# A nanobody against the helical face of a sigma factor

The surface this nanobody covers, on a sigma factor from Streptosporangiaceae, is formed mainly by two helices. The first presents small side chains and accessible backbone, while the second mixes leucines with acidic and polar residues. All structures and binding effects described here are inferred by computation, not observed in experiments.

Target sequence: MSGVEHDFGAFVAARATSLLRVAYLACGDETEAEDLLQTALERTYRKWDRVDHDNPEPYVRRVIVNAAISRARRRAVLSIVPMHSPPERPARGGGPG

Starting nanobody: EVQLVESGGGLVQAGGSLRLSCVASGIILRTLYMAWYRQPPGNERDWVATIYRFLTFYADSVKGRFTVSRDNAKNTLYLQMNSLEPEDTATYYCWDNSASIWGQGTLVTVSS

This is the structural model for those sequences.
């Protein structure tokens, strides 16, 4: 479809701030949130034909949350010690919005 | 006072090139994503390009001819416009979604 990048790029321009907030809420760290959103955007772009173009945000939110879960699961699997640590505390730093 | 300041517009012949700049002034902002829009004479403002970190996206009408980039050290967004066509004639604006502000615009006129 010759409009895929156009439609997707316009969506990103309009919604990136709200999606970044979702990523932050899912992981508690501003830098990780930026990485999660980048991953989610790349995955959503590859699957754009499967997304409701009139309302793509719920799809992207699901990708963000799933990516955050996968990262947390990888950290737990790679741990040598029992998991007694609480979830990571929210990072404090400059960022959009 | 916080502003986005576009520059680099002007009159150019079809087939030519221009590079637009957008500098945040007043308050230093950490921006992850910005966009370029344009408003042709007598028309609505149209999306042109977006940059988020290392991801870039372009409108179909400019893909392959325009390149968006960013210099974080200078808090500056660029739009390199090559192979310009008369249909690219418009006032070009940068947009920062997190601050919800527009620049004042820079006029690009492409003559045939």
């Amino acid at each position: 479809m010759s409009g895929v990048e156009h439609d997707f790029g316009a969506f990103v321009a309009a919604r990136a701030t709200s999606l970044l907030r979702v990523a932050y809420l899912a992981c508690g760290d501003e830098t990780e949130a930026e990485d999660l959103l980048q991953t989610a955007l790349e995955r959503t772009y590859r699957k754009w034909d499967r997304v409701d173009h009139d309302n793509p945000e719920p799809y992207v939110r699901r990708v963000i949350v799933n990516a955050a879960i996968s990262r947390a699961r990888r950290r737990a699997v790679l741990s040598i010690v029992p998991m007694h640590s609480p979830p990571e505390r929210p990072a404090r730093g400059g960022g959009p919005g | 006072e916080v502003q986005l300041v576009e520059s680099g517009g002007g009159l150019v012949q079809a087939g030519g090139s221009l590079r637009l700049s957008c500098v945040a002034s007043g308050i230093i902002l950490r921006t992850l994503y910005m966009a370029w829009y344009r408003q042709p004479p007598g028309n609505e403002r149209d999306w042109v390009a977006t940059i988020y970190r290392f991801l870039t996206f372009y409108a179909d009408s400019v893909k392959g001819r325009f390149t968006v980039s960013r210099d974080n050290a200078k808090n500056t967004l660029y739009l390199q416009m090559n192979s310009l066509e008369p249909e690219d004639t418009a006032t070009y604006y940068c947009w920062d979604n997190s601050a919800s502000i527009w620049g004042q615009g820079t006029l690009v006129t492409v003559s045939s």

Numbering runs sequentially along each chain and follows no antibody scheme. Residues belong to the binder unless marked as the target's. Each mutant is compared with the working design, the best sequence up to that point.

## The binding loops across the two helices

The first mutant pairs Leu32Ile in CDR1 with Ser98Ala in CDR3. Leu32 rests against target Glu34, and Ser98 grazes target Thr17. Introduced into this binder, the pair is a predicted improvement for binding, and it enters the working design. Both new side chains keep the old contacts, while framework Trp47 moves from target His6 to Asp7, and Phe57 and Tyr58 leave target Glu5. These contacts do not readily explain the gain.

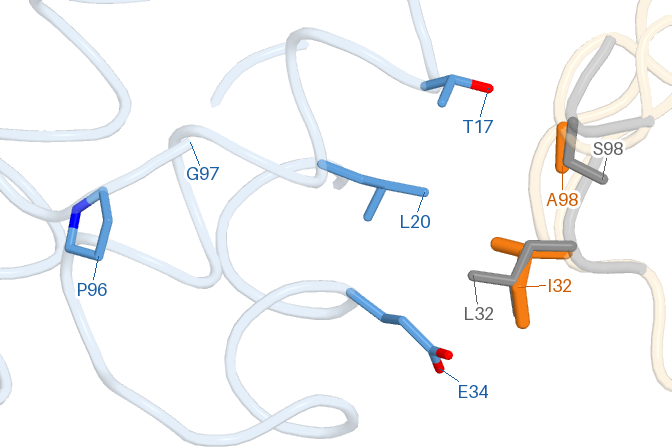
Leu32Ile and Ser98Ala near target Thr17 and Glu34, with old side chains gray, new ones orange and target residues blue. These views use one predicted model apiece and draw its polar contacts as dashes; the text counts only contacts that most of the models share.

Next come Tyr33Leu, Tyr52Arg, Leu55Phe and Phe57Tyr. Tyr33 hydrogen-bonds to target Thr17, Tyr52 and Leu55 share target Gln38 and Leu41, and Phe57 covers target Phe8, Gly9 and Tyr45. The computed verdict is greatly reduced binding. No reliable binding arrangement emerges, possibly in part because arginine brings a charge onto the target's leucines.

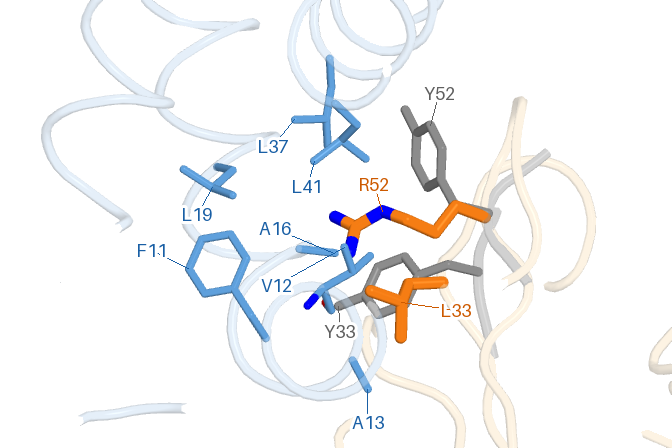
Tyr52Arg and Tyr33Leu, overlaid on the earlier pose, near target Ala16, Leu37 and Leu41.

Another mutant combines Tyr33Ile, Tyr52Ser, Trp95Val and Ala98Tyr. The two old tyrosines contact one helix each, while Trp95 and Ala98 brush target Ala13 and Thr17, respectively. In silico, affinity declines relative to the working design. The binder shifts, with Ile33 meeting target Val12 and Gln38, and Tyr98 reaching across both helices. Ser52 keeps little contact and Val95 none that lasts, so the new tyrosine apparently cannot make up for the rings removed.

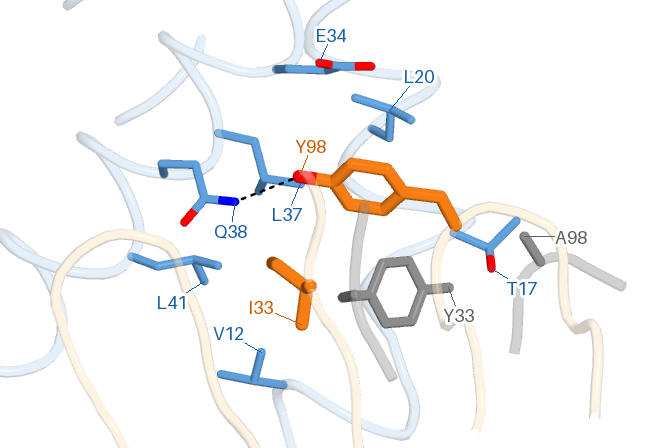
Tyr33Ile and Ala98Tyr with target Val12, Thr17, Leu20 and Gln38.

Consider Ile32Pro, Arg53Glu, Phe54Asn and Phe57Met. Ile32 touches target Glu34, Arg53 forms a salt bridge with target Asp35, Phe54 skims target Gln38, and Phe57 lies against target Phe8 and Tyr45. The set is predicted to worsen binding severely, and the binder cannot be placed with confidence. Charge reversal beside the target's acids is a plausible cause, though proline may also distort CDR1.

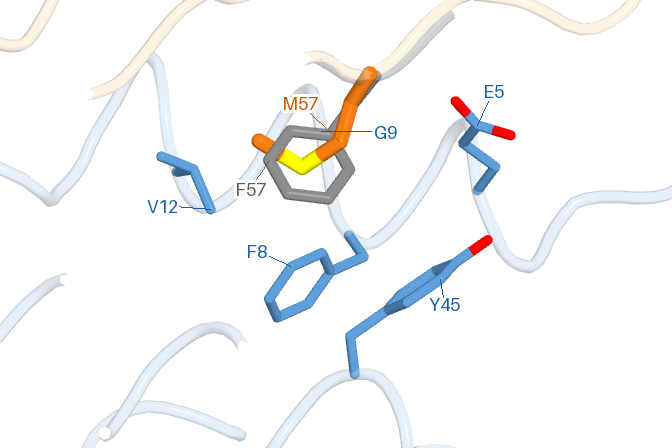
Phe57Met beside target Phe8, Gly9 and Tyr45.

## CDR2 and its neighbors

Tyr52Asp and Leu55Asp replace two residues that together cover target Leu37, Gln38, Leu41 and Glu42. Upon these substitutions, the modelled complex forms far less readily and has no dependable geometry. Short carboxylates probably cover leucines poorly, and the acids on this helix may repel them.

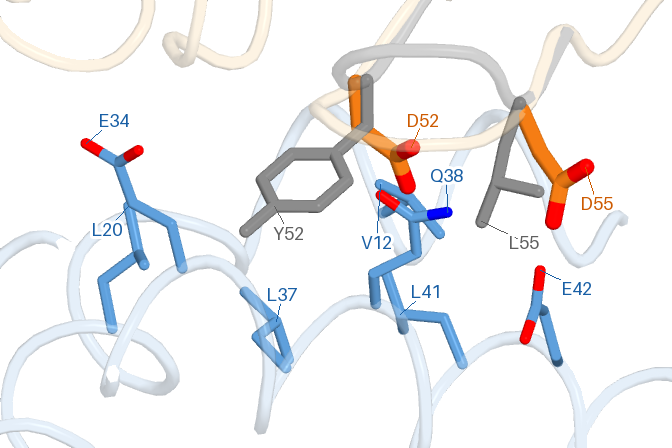
Tyr52Asp and Leu55Asp, overlaid on the earlier pose, with target Leu37, Gln38, Leu41 and Glu42.

Ile32Arg and Thr50Gln involve both helices. Ile32 sits on target Glu34, while Thr50 hydrogen-bonds to the backbone of target Gly9 and fits against Val12 and Ala13 of that helix. The pair renders the binder much less potent in the prediction, with no settled placement. Glutamine may be too long for the space threonine fills, although the arginine could also be responsible.

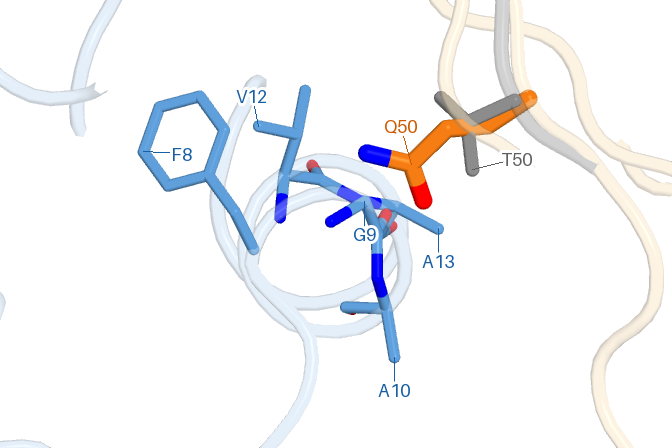
Thr50Gln, overlaid on the earlier pose, near target Gly9, Val12 and Ala13.

## CDR3 and the backbone of the first helix

Tyr33Ala and Asn97Asp alter two residues that hydrogen-bond to target Thr17; the tyrosine also leans on target Ala16 and Leu20. Introduced together, they are an improvement for computed binding, and both are carried forward.

Asp97 touches target Ala13 and hydrogen-bonds to the backbone of target Ala16 and Thr17, as well as to that threonine's side chain. Ala33 makes only faint contact, Trp95 gains a hydrogen bond to the backbone of target Ala13, and Ile32 leaves target Glu34. A carboxylate is a good acceptor for backbone amides and hydroxyls, and removing the tyrosine may let CDR3 settle closer. Neither substitution is tested alone.

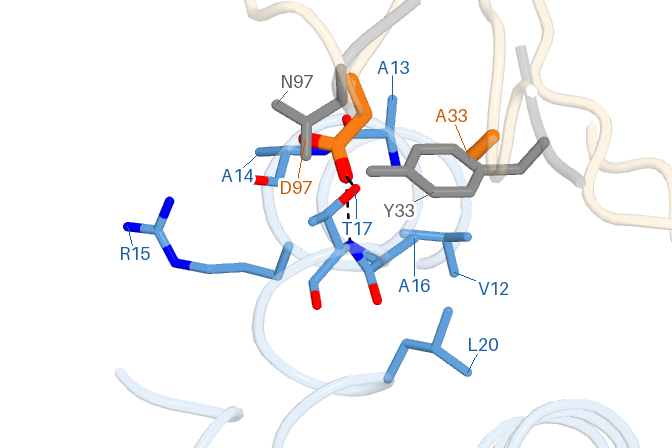
Asn97Asp and Tyr33Ala with target Ala13, Ala16 and Thr17.

The next mutant carries Arg53Trp, Leu55Phe, Phe57Thr and Asp97Glu. Arg53 now pairs with target Glu34 and Asp35, Leu55 and Phe57 cover target Leu41 and Phe8, respectively, and Asp97 holds target Thr17. The predicted verdict is sharply reduced binding. Glu97 preserves the hydrogen bonds, but Trp53 lies on the second helix without salt bridges, and Phe55 and Thr57 hardly reach the target. The damage therefore seems to lie mostly in CDR2.

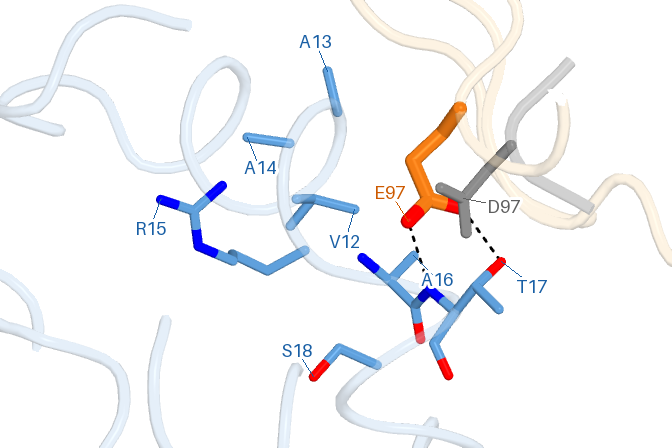
Asp97Glu beside target Ala13, Ala14, Ala16 and Thr17.

Thr50Ile, Arg53Leu, Phe57Tyr and Asp97Met arrive together. Thr50 and Asp97 bond to the first helix's backbone, Arg53 engages the acids of the second, and Phe57 meets target Phe8 and Tyr45. In silico, affinity falls far below that of the working design, and no trustworthy pose is found. Three of the new side chains cannot reproduce the old polar interactions, which likely contributes.

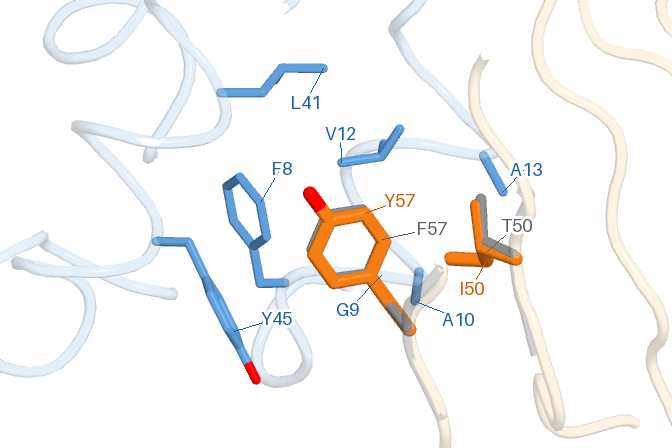
Phe57Tyr and Thr50Ile, overlaid on the earlier pose, with target Phe8, Gly9, Val12 and Tyr45.

## CDR1 and the aromatic rings of CDR2

Consider Ile32Tyr with Tyr52Asn. Ile32 now rests on target Ala16 and Leu20, while Tyr52 spans target Leu37, Gln38 and Leu41 and bonds to the backbone of target Glu34. The pair is expected to worsen binding greatly. Tyr32 reaches target Leu37, Gln38 and Leu41, but Asn52 scarcely makes contact, and Arg53 and Leu55 each lose part of their hold. A ring supplied from CDR1 seems unable to stand in for the one at position 52.

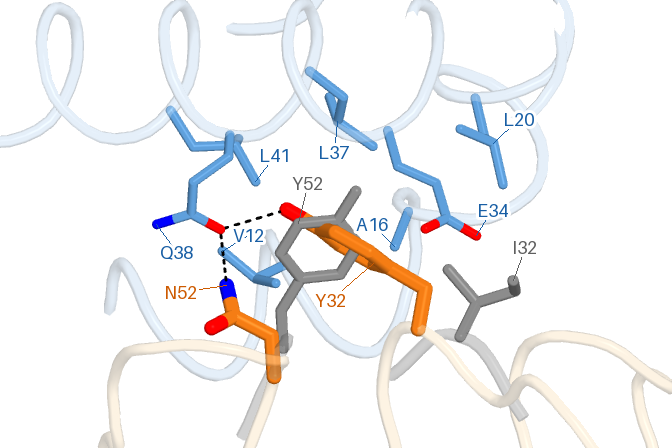
Tyr52Asn and Ile32Tyr near target Ala16, Leu37, Gln38 and Leu41.

Ala33Val enlarges a residue just within reach of target Val12 and Ala16, and Phe57Leu removes the ring from target Phe8, Gly9 and Tyr45. Upon these changes, the complex is predicted to form much less readily. Val33 makes fuller contact with the same neighbors, Leu57 trades target Tyr45 for Val12, and Leu55 loses target Gln38 and Glu42. Valine may wedge the surfaces apart, or position 57 may need an aromatic ring.

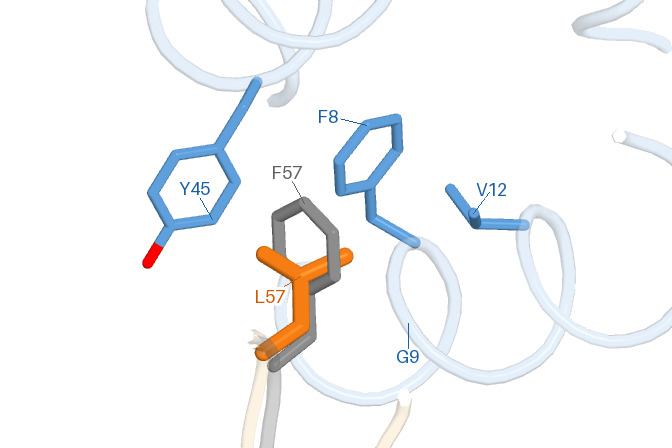
Phe57Leu with target Phe8, Gly9, Val12 and Tyr45.

## Polar contacts along both helices

Arg30His, Thr50Gln, Asp97Leu and Ala98Asn span all three loops. Arg30 forms salt bridges with target Glu30 and Glu34, Thr50 and Asp97 bond to the first helix, and Ala98 grazes target Thr17. The set renders the modelled binder far less potent. It docks differently, with Gln50 and Leu97 near target Gly9, and His30 and Asn98 without stable partners. Losing both sets of backbone hydrogen bonds may remove what aligns the binder.

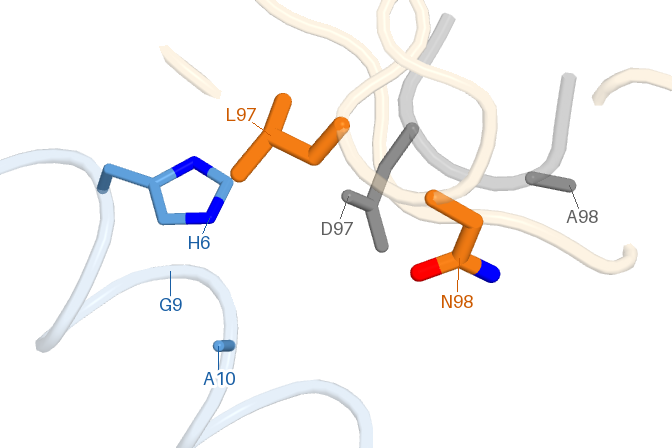
Asp97Leu and Ala98Asn near target His6, Gly9 and Ala10, with the old binder overlaid on the new pose.

Leu55His and Asp97Glu change the leucine on target Gln38, Leu41 and Glu42 and the aspartate at target Ala16 and Thr17. Introduced into this binder, they are a predicted setback. His55 hydrogen-bonds to target Gln38 but gives up the other two partners. Glu97 keeps its bonds, while Tyr52 and Arg53 shed contacts. Poorer hydrophobic cover could be responsible, as could a longer acid nudging the binder out of place.

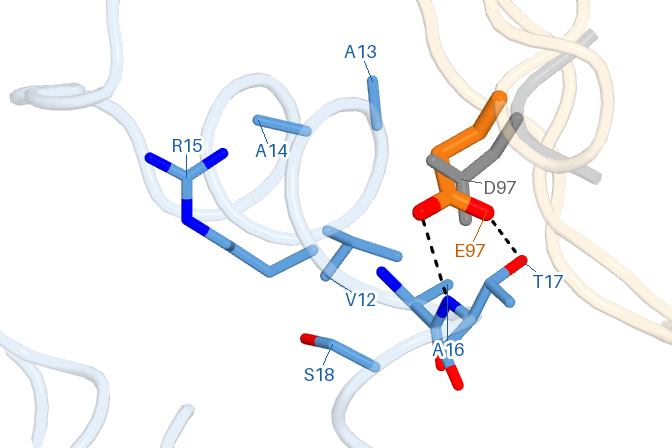
Asp97Glu along the target helix from Val12 to Ser18.

Ile32Val, Arg53Phe, Trp95Asp and Asp97Glu follow. Ile32 contacts target Ala16 and Leu20, Arg53 pairs with target Glu34 and Asp35, and Trp95 and Asp97 both touch target Ala13. The computed verdict is much weaker binding, with no well-defined complex. Losing the arginine's charge and the tryptophan's ring plausibly loosens the hold on both helices.

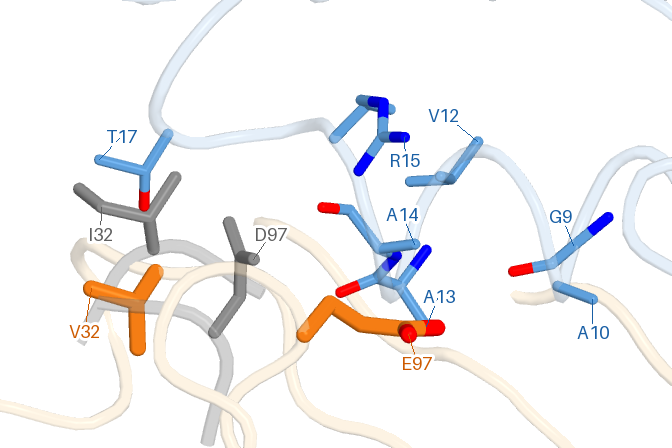
Asp97Glu and Ile32Val, overlaid on the earlier pose, near target Val12, Ala13 and Thr17.

Tyr52Asp and Arg53Leu replace neighbors that both hydrogen-bond to the backbone of target Glu34. In silico, affinity drops steeply relative to the working design, and the binder's position is uncertain. The loop loses a ring and becomes more negative, which probably suits this acidic, leucine-bearing helix badly.

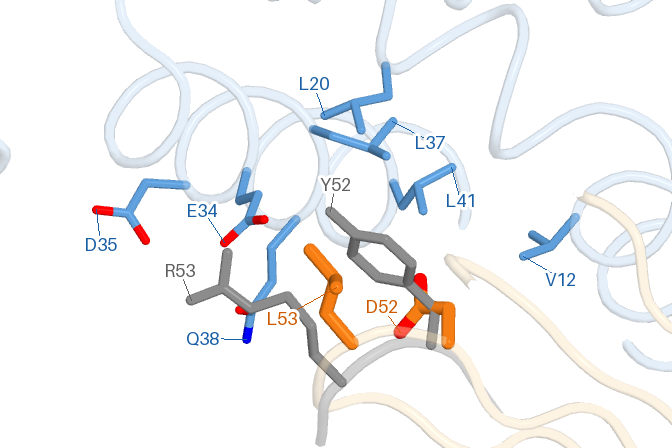
Tyr52Asp and Arg53Leu with target Glu34, Asp35, Leu37 and Gln38.

## The flanks of the interface

Consider Ile28Thr, Arg30Lys, Phe57Tyr and Ala99Gln. Ile28 and Ala99 have no lasting target contact, Arg30 pairs with target Glu30 and Glu34, and Phe57 covers target Phe8, Gly9 and Tyr45. The set is predicted to improve binding, and all four join the working design.

Lys30 keeps only the salt bridge to target Glu34, Tyr57 has the same partners as phenylalanine, and Thr28 and Gln99 still lack steady contacts, so the gain has no evident explanation. Phe57Tyr also appears in two earlier mutants that fare badly, which suggests that its companions cause those losses.

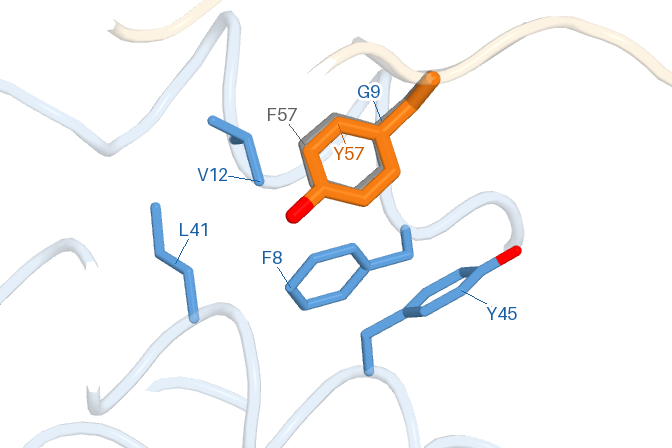
Phe57Tyr beside target Phe8, Gly9 and Tyr45.

Leu55Ile and Asp97Glu preserve side-chain chemistry while changing shape. Leu55 lies across target Gln38, Leu41 and Glu42, and Asp97 bonds to target Ala16 and Thr17. Upon these substitutions, the modelled complex forms less readily. Ile55 misses target Leu41, and Arg53 no longer presses on target Asp35, although Glu97 keeps its hydrogen bonds. Like histidine and phenylalanine, isoleucine seems to fit position 55 less well than leucine, but Glu97 accompanies each in the resolved complexes and may share the blame.

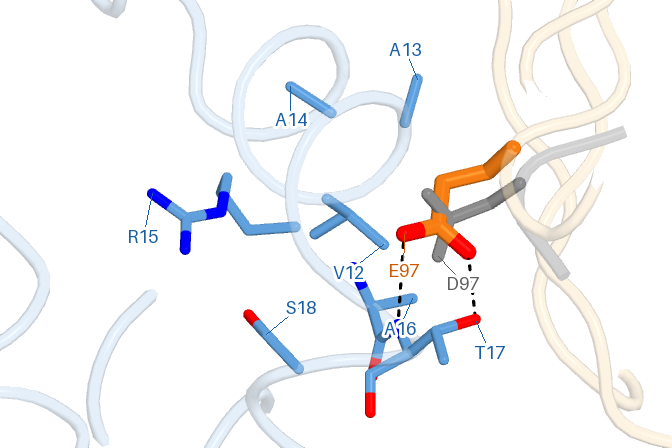
Asp97Glu with target Ala13, Ala14, Ala16 and Thr17.

## The whole interface

The best design overall carries Ile28Thr, Arg30Lys, Leu32Ile, Tyr33Ala, Phe57Tyr, Asn97Asp, Ser98Ala and Ala99Gln. It is predicted to bind far better than the starting nanobody, through a confidently modelled interface.

Final nanobody: EVQLVESGGGLVQAGGSLRLSCVASGITLKTIAMAWYRQPPGNERDWVATIYRFLTYYADSVKGRFTVSRDNAKNTLYLQMNSLEPEDTATYYCWDDAQSIWGQGTLVTVSS

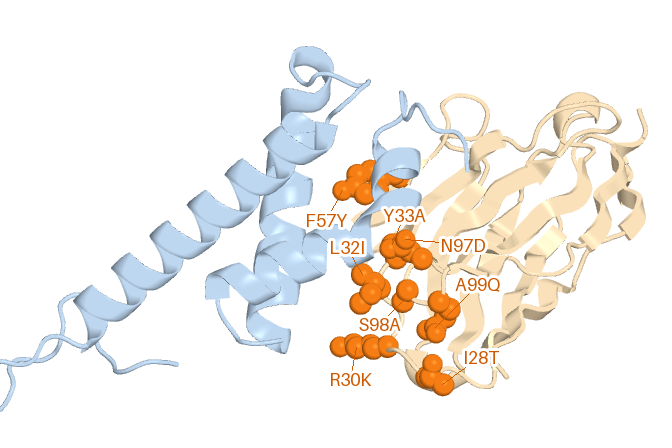
The final complex, with the target pale blue, the binder pale orange and side chains that differ from the start as orange spheres.

Against the first helix, the predictions favor short polar side chains that reach the backbone: Thr50 at target Gly9, and Asp97 at target Ala16 and Thr17, accompanied by a small residue at position 33. Ile32, Trp47 and Trp95 supply the surrounding packing, and an aromatic ring at position 57 links target Phe8 and Tyr45.

Against the second helix, they favor Tyr52 and Leu55 over the target's leucines, with positive charges at positions 53 and 30 facing target Asp35 and Glu34. Because every mutant combines substitutions, these preferences remain inferences. The predictions argue against acids in CDR2, small polar replacements for Tyr52, loss of the ring at 57, bulkier residues at 50, and longer or nonpolar ones at 97.